# An antibody Fv against a helical face of a HEAT repeat protein

The starting design was an antibody Fv seated across a helical surface of a HEAT repeat domain-containing protein from the Terrabacteria group. All structures here were predicted, and every effect on binding was computed from their interfaces rather than measured.

Target: MDNKRWYDKEPTLSLAVSLIKNSKDDVQKKCAEFIKLKAQDFGIVLNSHLFGAFDYVLHRWYDNNEELSEAFLYLKEADDETRKQIAIEIIAFLEKAETV

Starting design: VH: DVQLQESGPSLVKPSQTLSLTCSVTGDSIRRRFWSWIRKFPGNRLEYMGYVSTSGVTLYNPSLKSRISITRDTSKNQYYLDLNSVTTEDTATYYCANGSLDYWGQGTLVTVSA VL: DIVLTQSPATLSVTPGNSVSLSCRASQSIGNSLHWYQQKSHESPRLLIKYSSKLQSGIPSRFRGRGRGTRFRLSINSVETEDFGMYFCQQSIDELYTFGGGTKLEIK

In silico complex, binder last:
């Protein structure tokens, strides 16, 4: 079994990713920008060589969404506590996006 | 390390466009989100919006039809344009990064006939 | 918009005494609340991120706590350089909002 479900280990993160997956394309792209904003709140910086093909093809449902693929690289760089914090904020963001 | 400096006019007439520049040193502006914030007389702070690493913008809805935030990565600068100003737009304007831990010095802009 | 209400509006204190500043959010913001200090003619200075994380270079007499809708900033043994404005700011979503501020002044 491979490790392509990097978000399954933590329930809040798993919920956040599921909600993103079930969102419309425009909401997914807005959420991707939000994730990158929040990652910068924690000082997360991507190394440019992490954009290799290996990282690009980790999960098929978002492979063709460049904005979301990049945002998930930020989440993967985060430690477990930071990912959980960002996941909480993703859920709040998506809840607000449905009411607007 | 990262330093921001606002520049632009200190006096703008009503109905004109307020235009400010933020010059950034110590990092490439492509790599971060960049924000504008203003402080009114009476110490009220208002988040105006940002431009993202991919050039996507978010604007405060109270300013949406009047505000534009743009950037020039070759000059390492980003900009605020606020159209159709009134005296209510008199404030100190700050540039900052997306997480608001690096701020410029602020520049007071007075809107007066 | 998420409204942050700071109280009191002004807090007068003799140096050496301790104070506590309040920030209340109109809805739950988890721990996504940050504290800034702004002295006259200066830009805001980040003191505390995410309710309780003291920033590098900030004296340990500053302490933050809270979660949900109620947050406090404490300053133990106020020093003369601590006088100025204090703002809370939420980041639970991308449209950040600030509290109205508390002015800390000498008694």

Numbering is sequential along each chain; binder residues carry VH or VL, and unlabelled residues are the target's. VH F33 lay against K36, L37 and Q40, while VH S52 and VH S54 hydrogen-bonded to E33. VL Y50 covered D41, F42 and Q85, and CDR-L3 reached K38, F34, F93 and K96. Each step was made on the working design, the best one so far, and compared with it.

## The heavy-chain loops and their light-chain neighbours

In the VH F33I + VH S99Y variant, predicted recognition of the target was poorer than in the starting design. VH F33 had spread its ring over K36, L37 and Q40, and VH S99 had sat against D41. The variant could not be placed reliably, so either the lost ring or the added bulk might have been responsible.

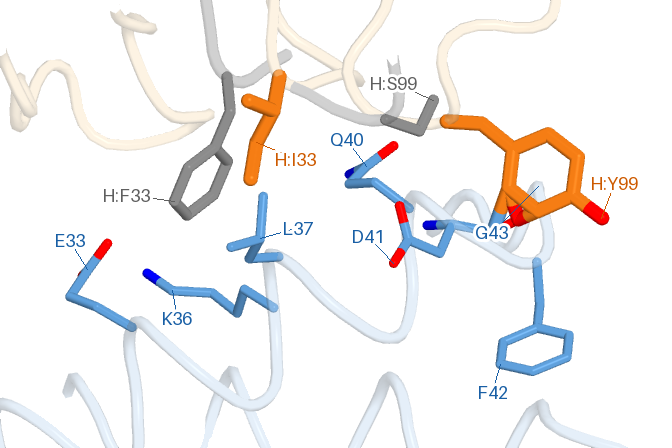
VH F33I + VH S99Y near K36, L37, Q40 and D41, with old side chains in gray, new ones in orange and target residues in blue. In every panel, a dashed line is a polar contact in that particular model; only those that persist from model to model count as bonds in the text.

Following VH V56S + VL I92L, modelled binding was reduced. The valine had rested on E33 and the isoleucine on E89 and A92. Both changes removed a beta-branched side chain and may have loosened the fit, but no dependable complex emerged to show it.

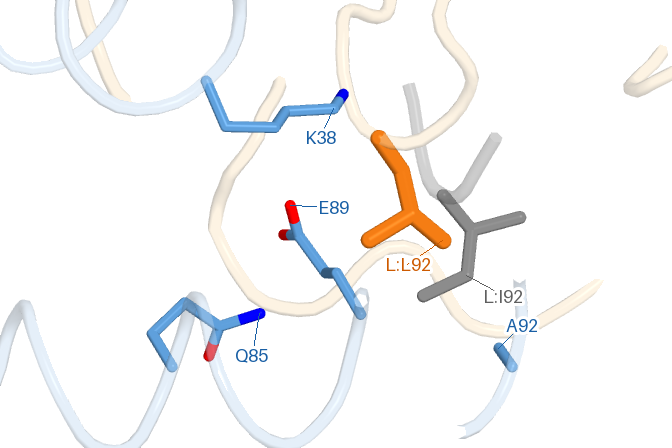
VL I92L with K38, Q85, E89 and A92.

The variant VH R32Y + VH G98L + VL Y50N + VL S91D brought a loss of predicted affinity. The VH residues had only grazed the target, whereas VL Y50 had hydrogen-bonded to D41 and VL S91 to K38. Asparagine could hardly match the tyrosine's coverage of F42 and Q85, although the new pose was too uncertain to blame any one change.

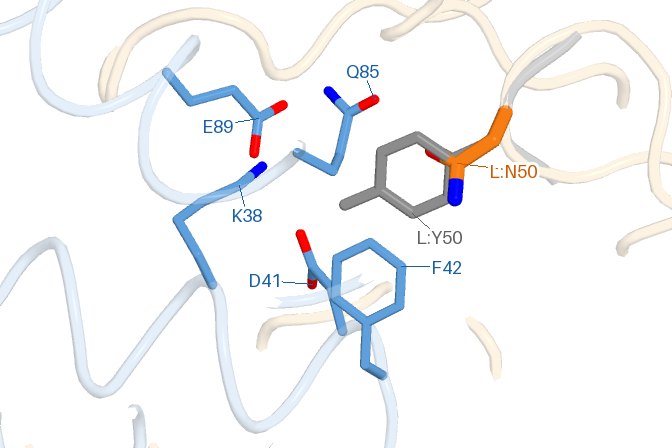
VL Y50N, laid onto the earlier pose, near D41, F42 and Q85.

With VH S52I + VL Y96A, computed binding went down. Isoleucine lacks the hydroxyl that VH S52 had offered E33, and alanine removed a ring at the fringe of L37, K38 and D41. Either could explain why the Fv found no settled position.

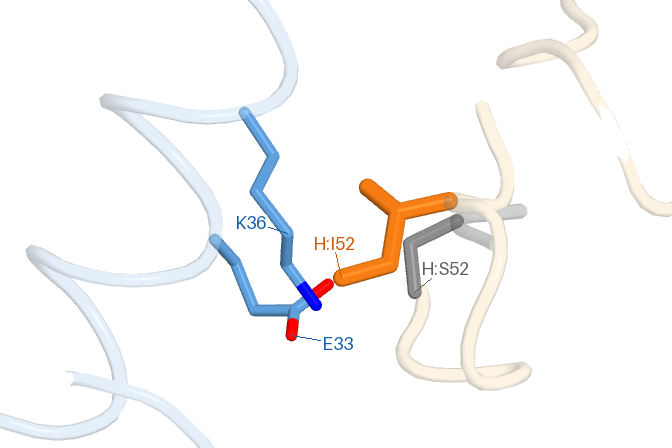
VH S52I, laid onto the earlier pose, beside E33 and K36.

Relative to the working design, VH F33L + VL N31K + VL Y50L + VL S91K made the Fv a poorer predicted binder. Two aromatic contacts were replaced, and lysines took over from the hydrogen-bond partners of Q85 and K38. Repulsion between VL K91 and K38 was plausible, though there was no trustworthy pose to check.

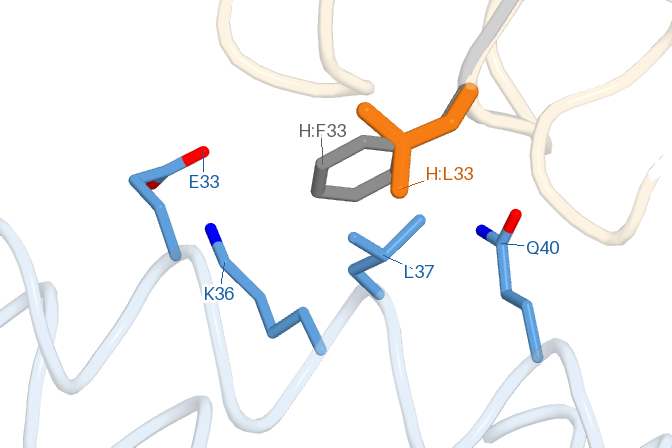
VH F33L, laid onto the earlier pose, near K36, L37 and Q40.

## CDR-L1 along the Q85 to E89 stretch

In the VH R32S + VL S32L variant, modelled recognition was poorer than in the working design. VH R32 had merely brushed Q40, but VL S32 had hydrogen-bonded to E89, which a leucine side chain cannot do. The new contacts could not be assigned, and the starting sequence remained the working design.

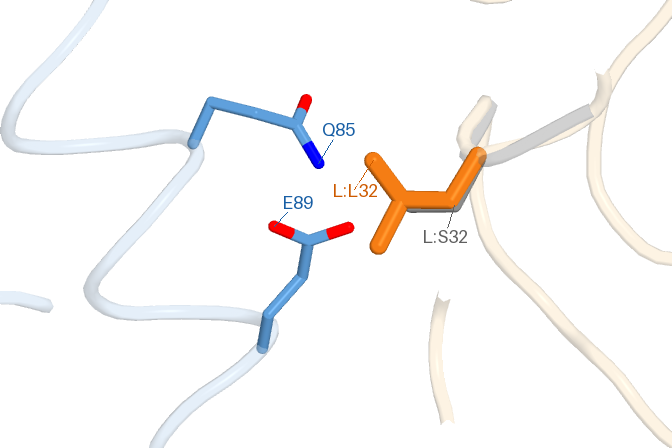
VL S32L, laid onto the earlier pose, beside Q85 and E89.

Following VH N97R + VL G30H, predicted binding was enhanced. Where glycine had made no lasting contact, VL H30 laid its ring on the hydrophobic I88. Neither residue at VH 97 held a steady contact, while the framework residue VL K49 gained a salt bridge to D41. Covering I88 was the most visible explanation, but the arginine could have acted indirectly. Both changes were kept.

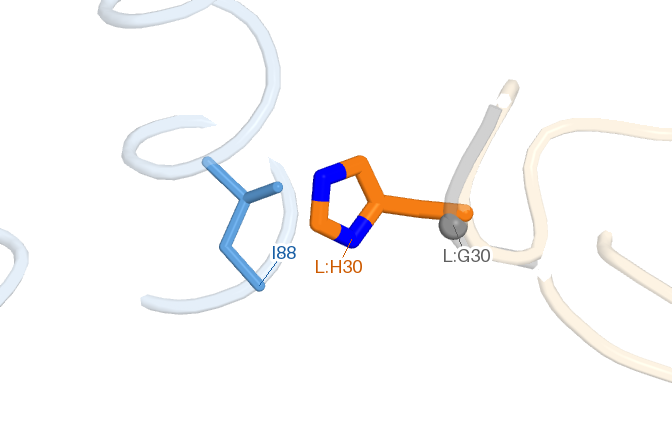
VL G30H beside I88.

## The Q40 patch and the CDR-L3 edge

The variant VH R32K + VL D93M gave a gain in predicted affinity. VH K32 settled against Q40, which the arginine had only skimmed. VL M93 gave up the salt bridge to K96 and instead lay against F93 and K96, whose ring and long aliphatic stem both suit methionine. Closer packing at either site may have paid for the lost charge pair, and both changes went forward.

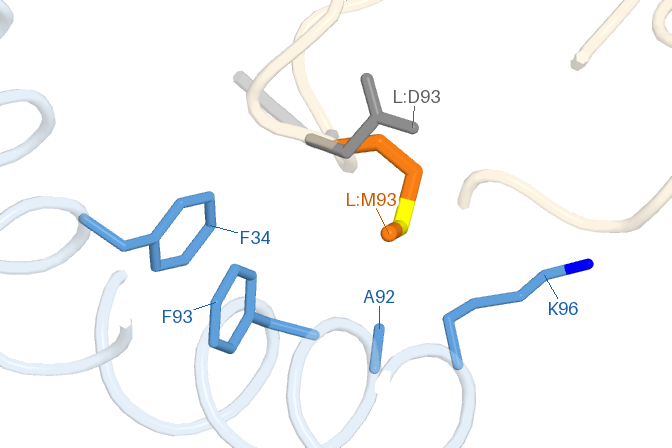
VL D93M with F34, A92, F93 and K96.

With VH Y50E + VH G98Q + VH S99D + VL Y96F, computed binding fell sharply. VH S99 had rested on D41, and the other three had made glancing contacts around L37. No reliable pose remained. Adding two carboxylates opposite a surface bearing E33 and D41 was a likely liability, as was crowding at the former glycine.

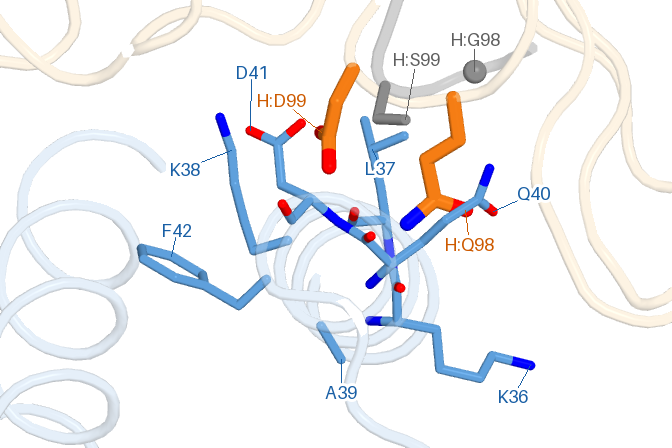
VH S99D + VH G98Q, laid onto the earlier pose, near L37, Q40 and D41.

Relative to the working design, VL M93D + VL E94P made the Fv a better predicted binder. The returning aspartate restored the salt bridge to K96. VL P94 touched both F34 and F93, where the glutamate had by then reached only F34. This suggested a useful division of labour, with an acid for the lysine and a nonpolar ring for the aromatic pair. Both changes were adopted.

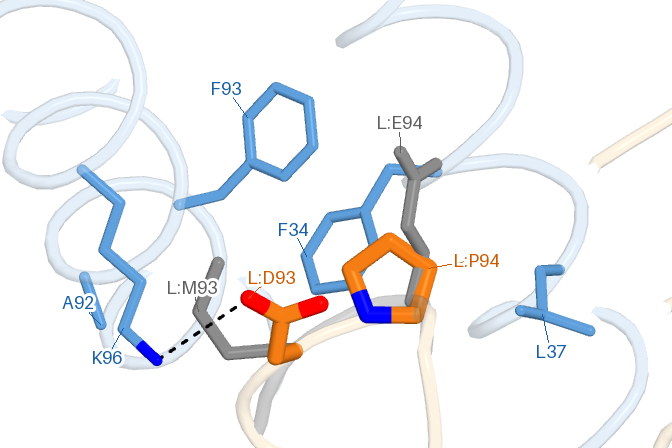
VL E94P + VL M93D with F34, F93 and K96.

## Around E33, D41 and E89

In the VH S52D + VH S99A variant, predicted recognition was far poorer than in the working design. VH A99 still met D41, but VH D52 put a negative charge beside E33 in place of a hydrogen bond. VH F33 shifted its packing from Q40 to E33. A new hydrogen bond from VH T53 to E33 and a return of the intermittent VL K49 salt bridge did not compensate, and repulsion seemed the likeliest cause.

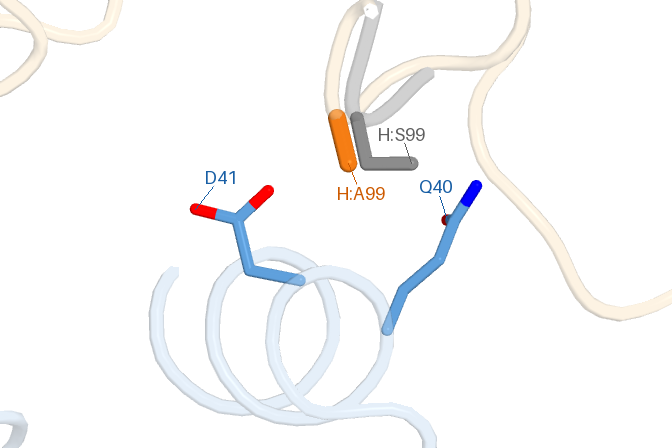
VH S99A beside Q40 and D41.

Following VH R97H + VL Y50M, modelled binding was greatly reduced. VH H97 hydrogen-bonded to Q40 and packed against it, where the arginine had hardly reached. However, VL Y50 had been covering F42, Q85 and E89 and hydrogen-bonding to E89, and methionine retained only F42. That loss probably outweighed the new contact.

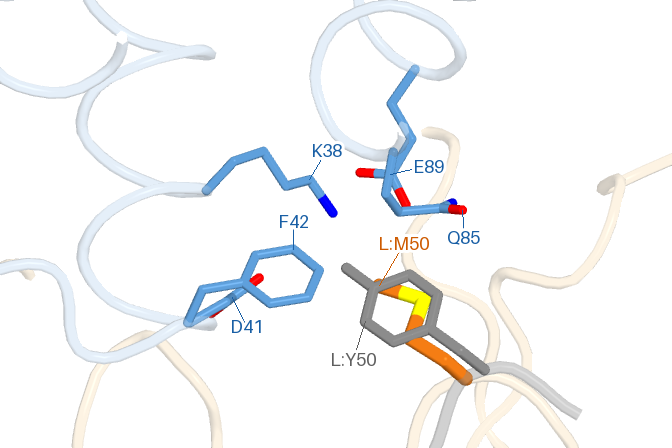
VL Y50M with D41, F42, Q85 and E89.

The variant VH S99N + VL Y50F showed a large loss of predicted affinity. VH N99 added Q40 to the serine's contact with D41, and the VL K49 salt bridge appeared again. VL F50 lay on D41 and F42 but lost Q85 and E89. The tyrosine hydroxyl thus seemed to matter as well as the ring, although the asparagine could have shared the blame.

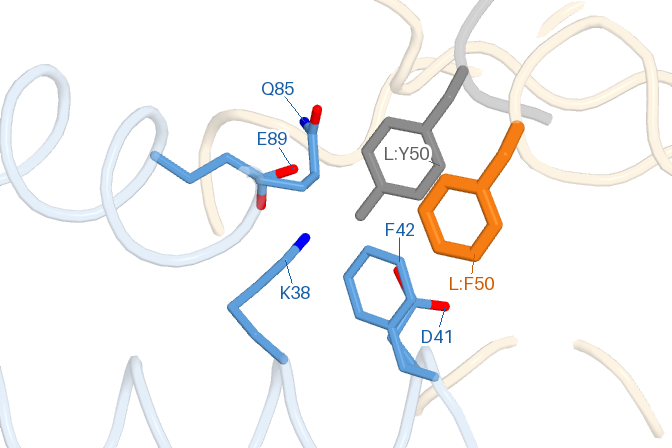
VL Y50F with D41, F42, Q85 and E89.

With VH F33M + VH V56I, computed binding dropped steeply. VH M33 held only L37, losing K36 and Q40, including the backbone hydrogen bond to Q40. VH I56, though larger than valine, almost lost touch with E33. Extra packing of VH S52 on E33 and the VL K49 salt bridge did not rescue it. A flexible chain was apparently no substitute for the flat ring, and the working design stood.

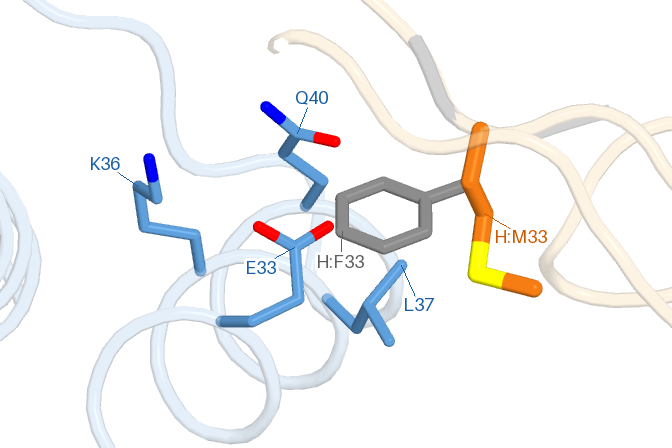
VH F33M with E33, K36, L37 and Q40.

Relative to the working design, VH V56S + VH T57V + VH G98A + VL N31T made the Fv a better predicted binder. VH S56 replaced the valine's packing with a hydrogen bond to E33, and VH Y50 gained one too as VH S54 lost its own. VH F33 traded packing on Q40 for E33. VL T31 preserved the bond to Q85, VH A98 stayed marginal, and VH V57 had no steady contact. The rearranged donors around E33 offered the best explanation, but VH V56S had earlier appeared in a losing pair and could not be credited alone. All four changes were kept.

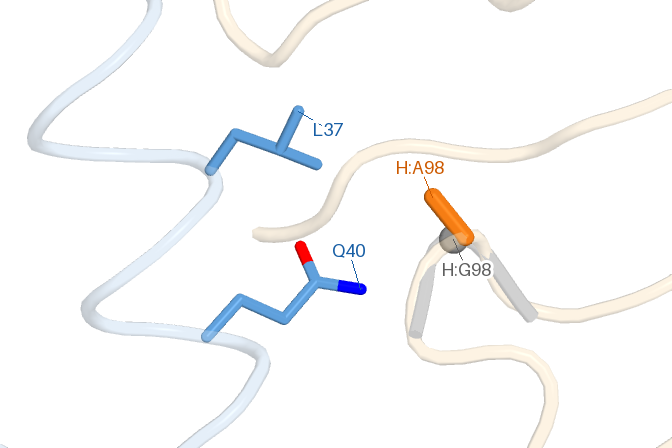
VH G98A beside L37 and Q40.

In the VH K32S + VL H30F + VL S32R + VL S91D variant, modelled recognition was far poorer than in the working design. The old residues had packed against Q40 and I88 and hydrogen-bonded to E89 and K38. Arginine near E89 and aspartate near K38 looked complementary on paper, yet no convincing complex formed. The serine sites may be too tight for them, but the contacts did not settle the cause.

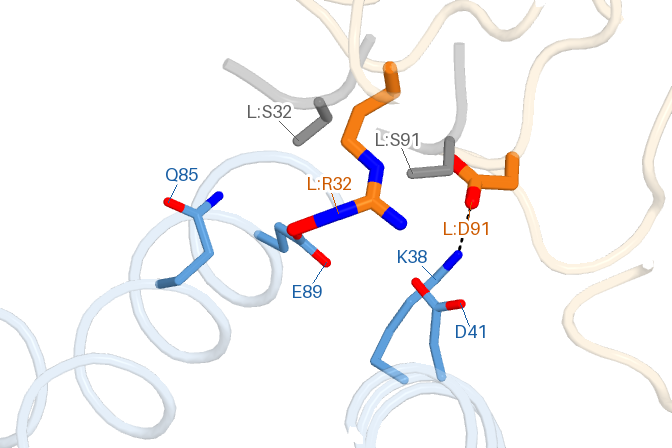
VL S32R + VL S91D with K38, D41, Q85 and E89.

## The whole interface

The best design carried VH R32K + VH V56S + VH T57V + VH N97R + VH G98A and VL G30H + VL N31T + VL E94P. Its interface was confidently modelled, and its predicted binding was far better than that of the starting design.

Final design: VH: DVQLQESGPSLVKPSQTLSLTCSVTGDSIRRKFWSWIRKFPGNRLEYMGYVSTSGSVLYNPSLKSRISITRDTSKNQYYLDLNSVTTEDTATYYCARASLDYWGQGTLVTVSA VL: DIVLTQSPATLSVTPGNSVSLSCRASQSIHTSLHWYQQKSHESPRLLIKYSSKLQSGIPSRFRGRGRGTRFRLSINSVETEDFGMYFCQQSIDPLYTFGGGTKLEIK

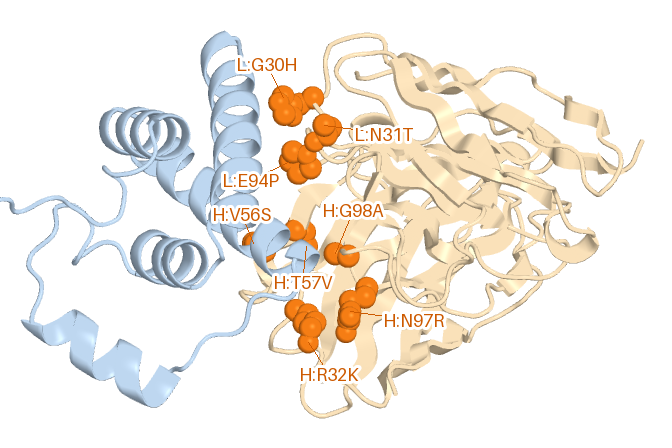
The whole final complex, with the target in pale blue, the binder in pale orange and side chains that differ from the start as orange spheres.

Because changes always came in groups, the preferences at single positions are inferences. The predictions favored two aromatic anchors: phenylalanine at VH 33 over K36 and L37, and tyrosine at VL 50, with its ring on F42 and hydrogen bonds to D41 and E89. Around them they favored neutral hydrogen-bonding groups, with VH Y50, VH S52 and VH S56 meeting E33, VL T31 meeting Q85, VL S32 meeting E89 and VL S91 meeting K38.

At the edges, they favored lysine at VH 32 against Q40, histidine at VL 30 on I88, and nonpolar VL I92 and VL P94 over A92, F34 and F93. Salt bridges joined VL D93 to K96 and VL K49 to D41, though the latter also appeared in much poorer variants. The predictions argued against placing acids near E33 or D41, replacing either aromatic anchor, or putting bulky or charged side chains at VH 52, VH 99, VL 32 and VL 91.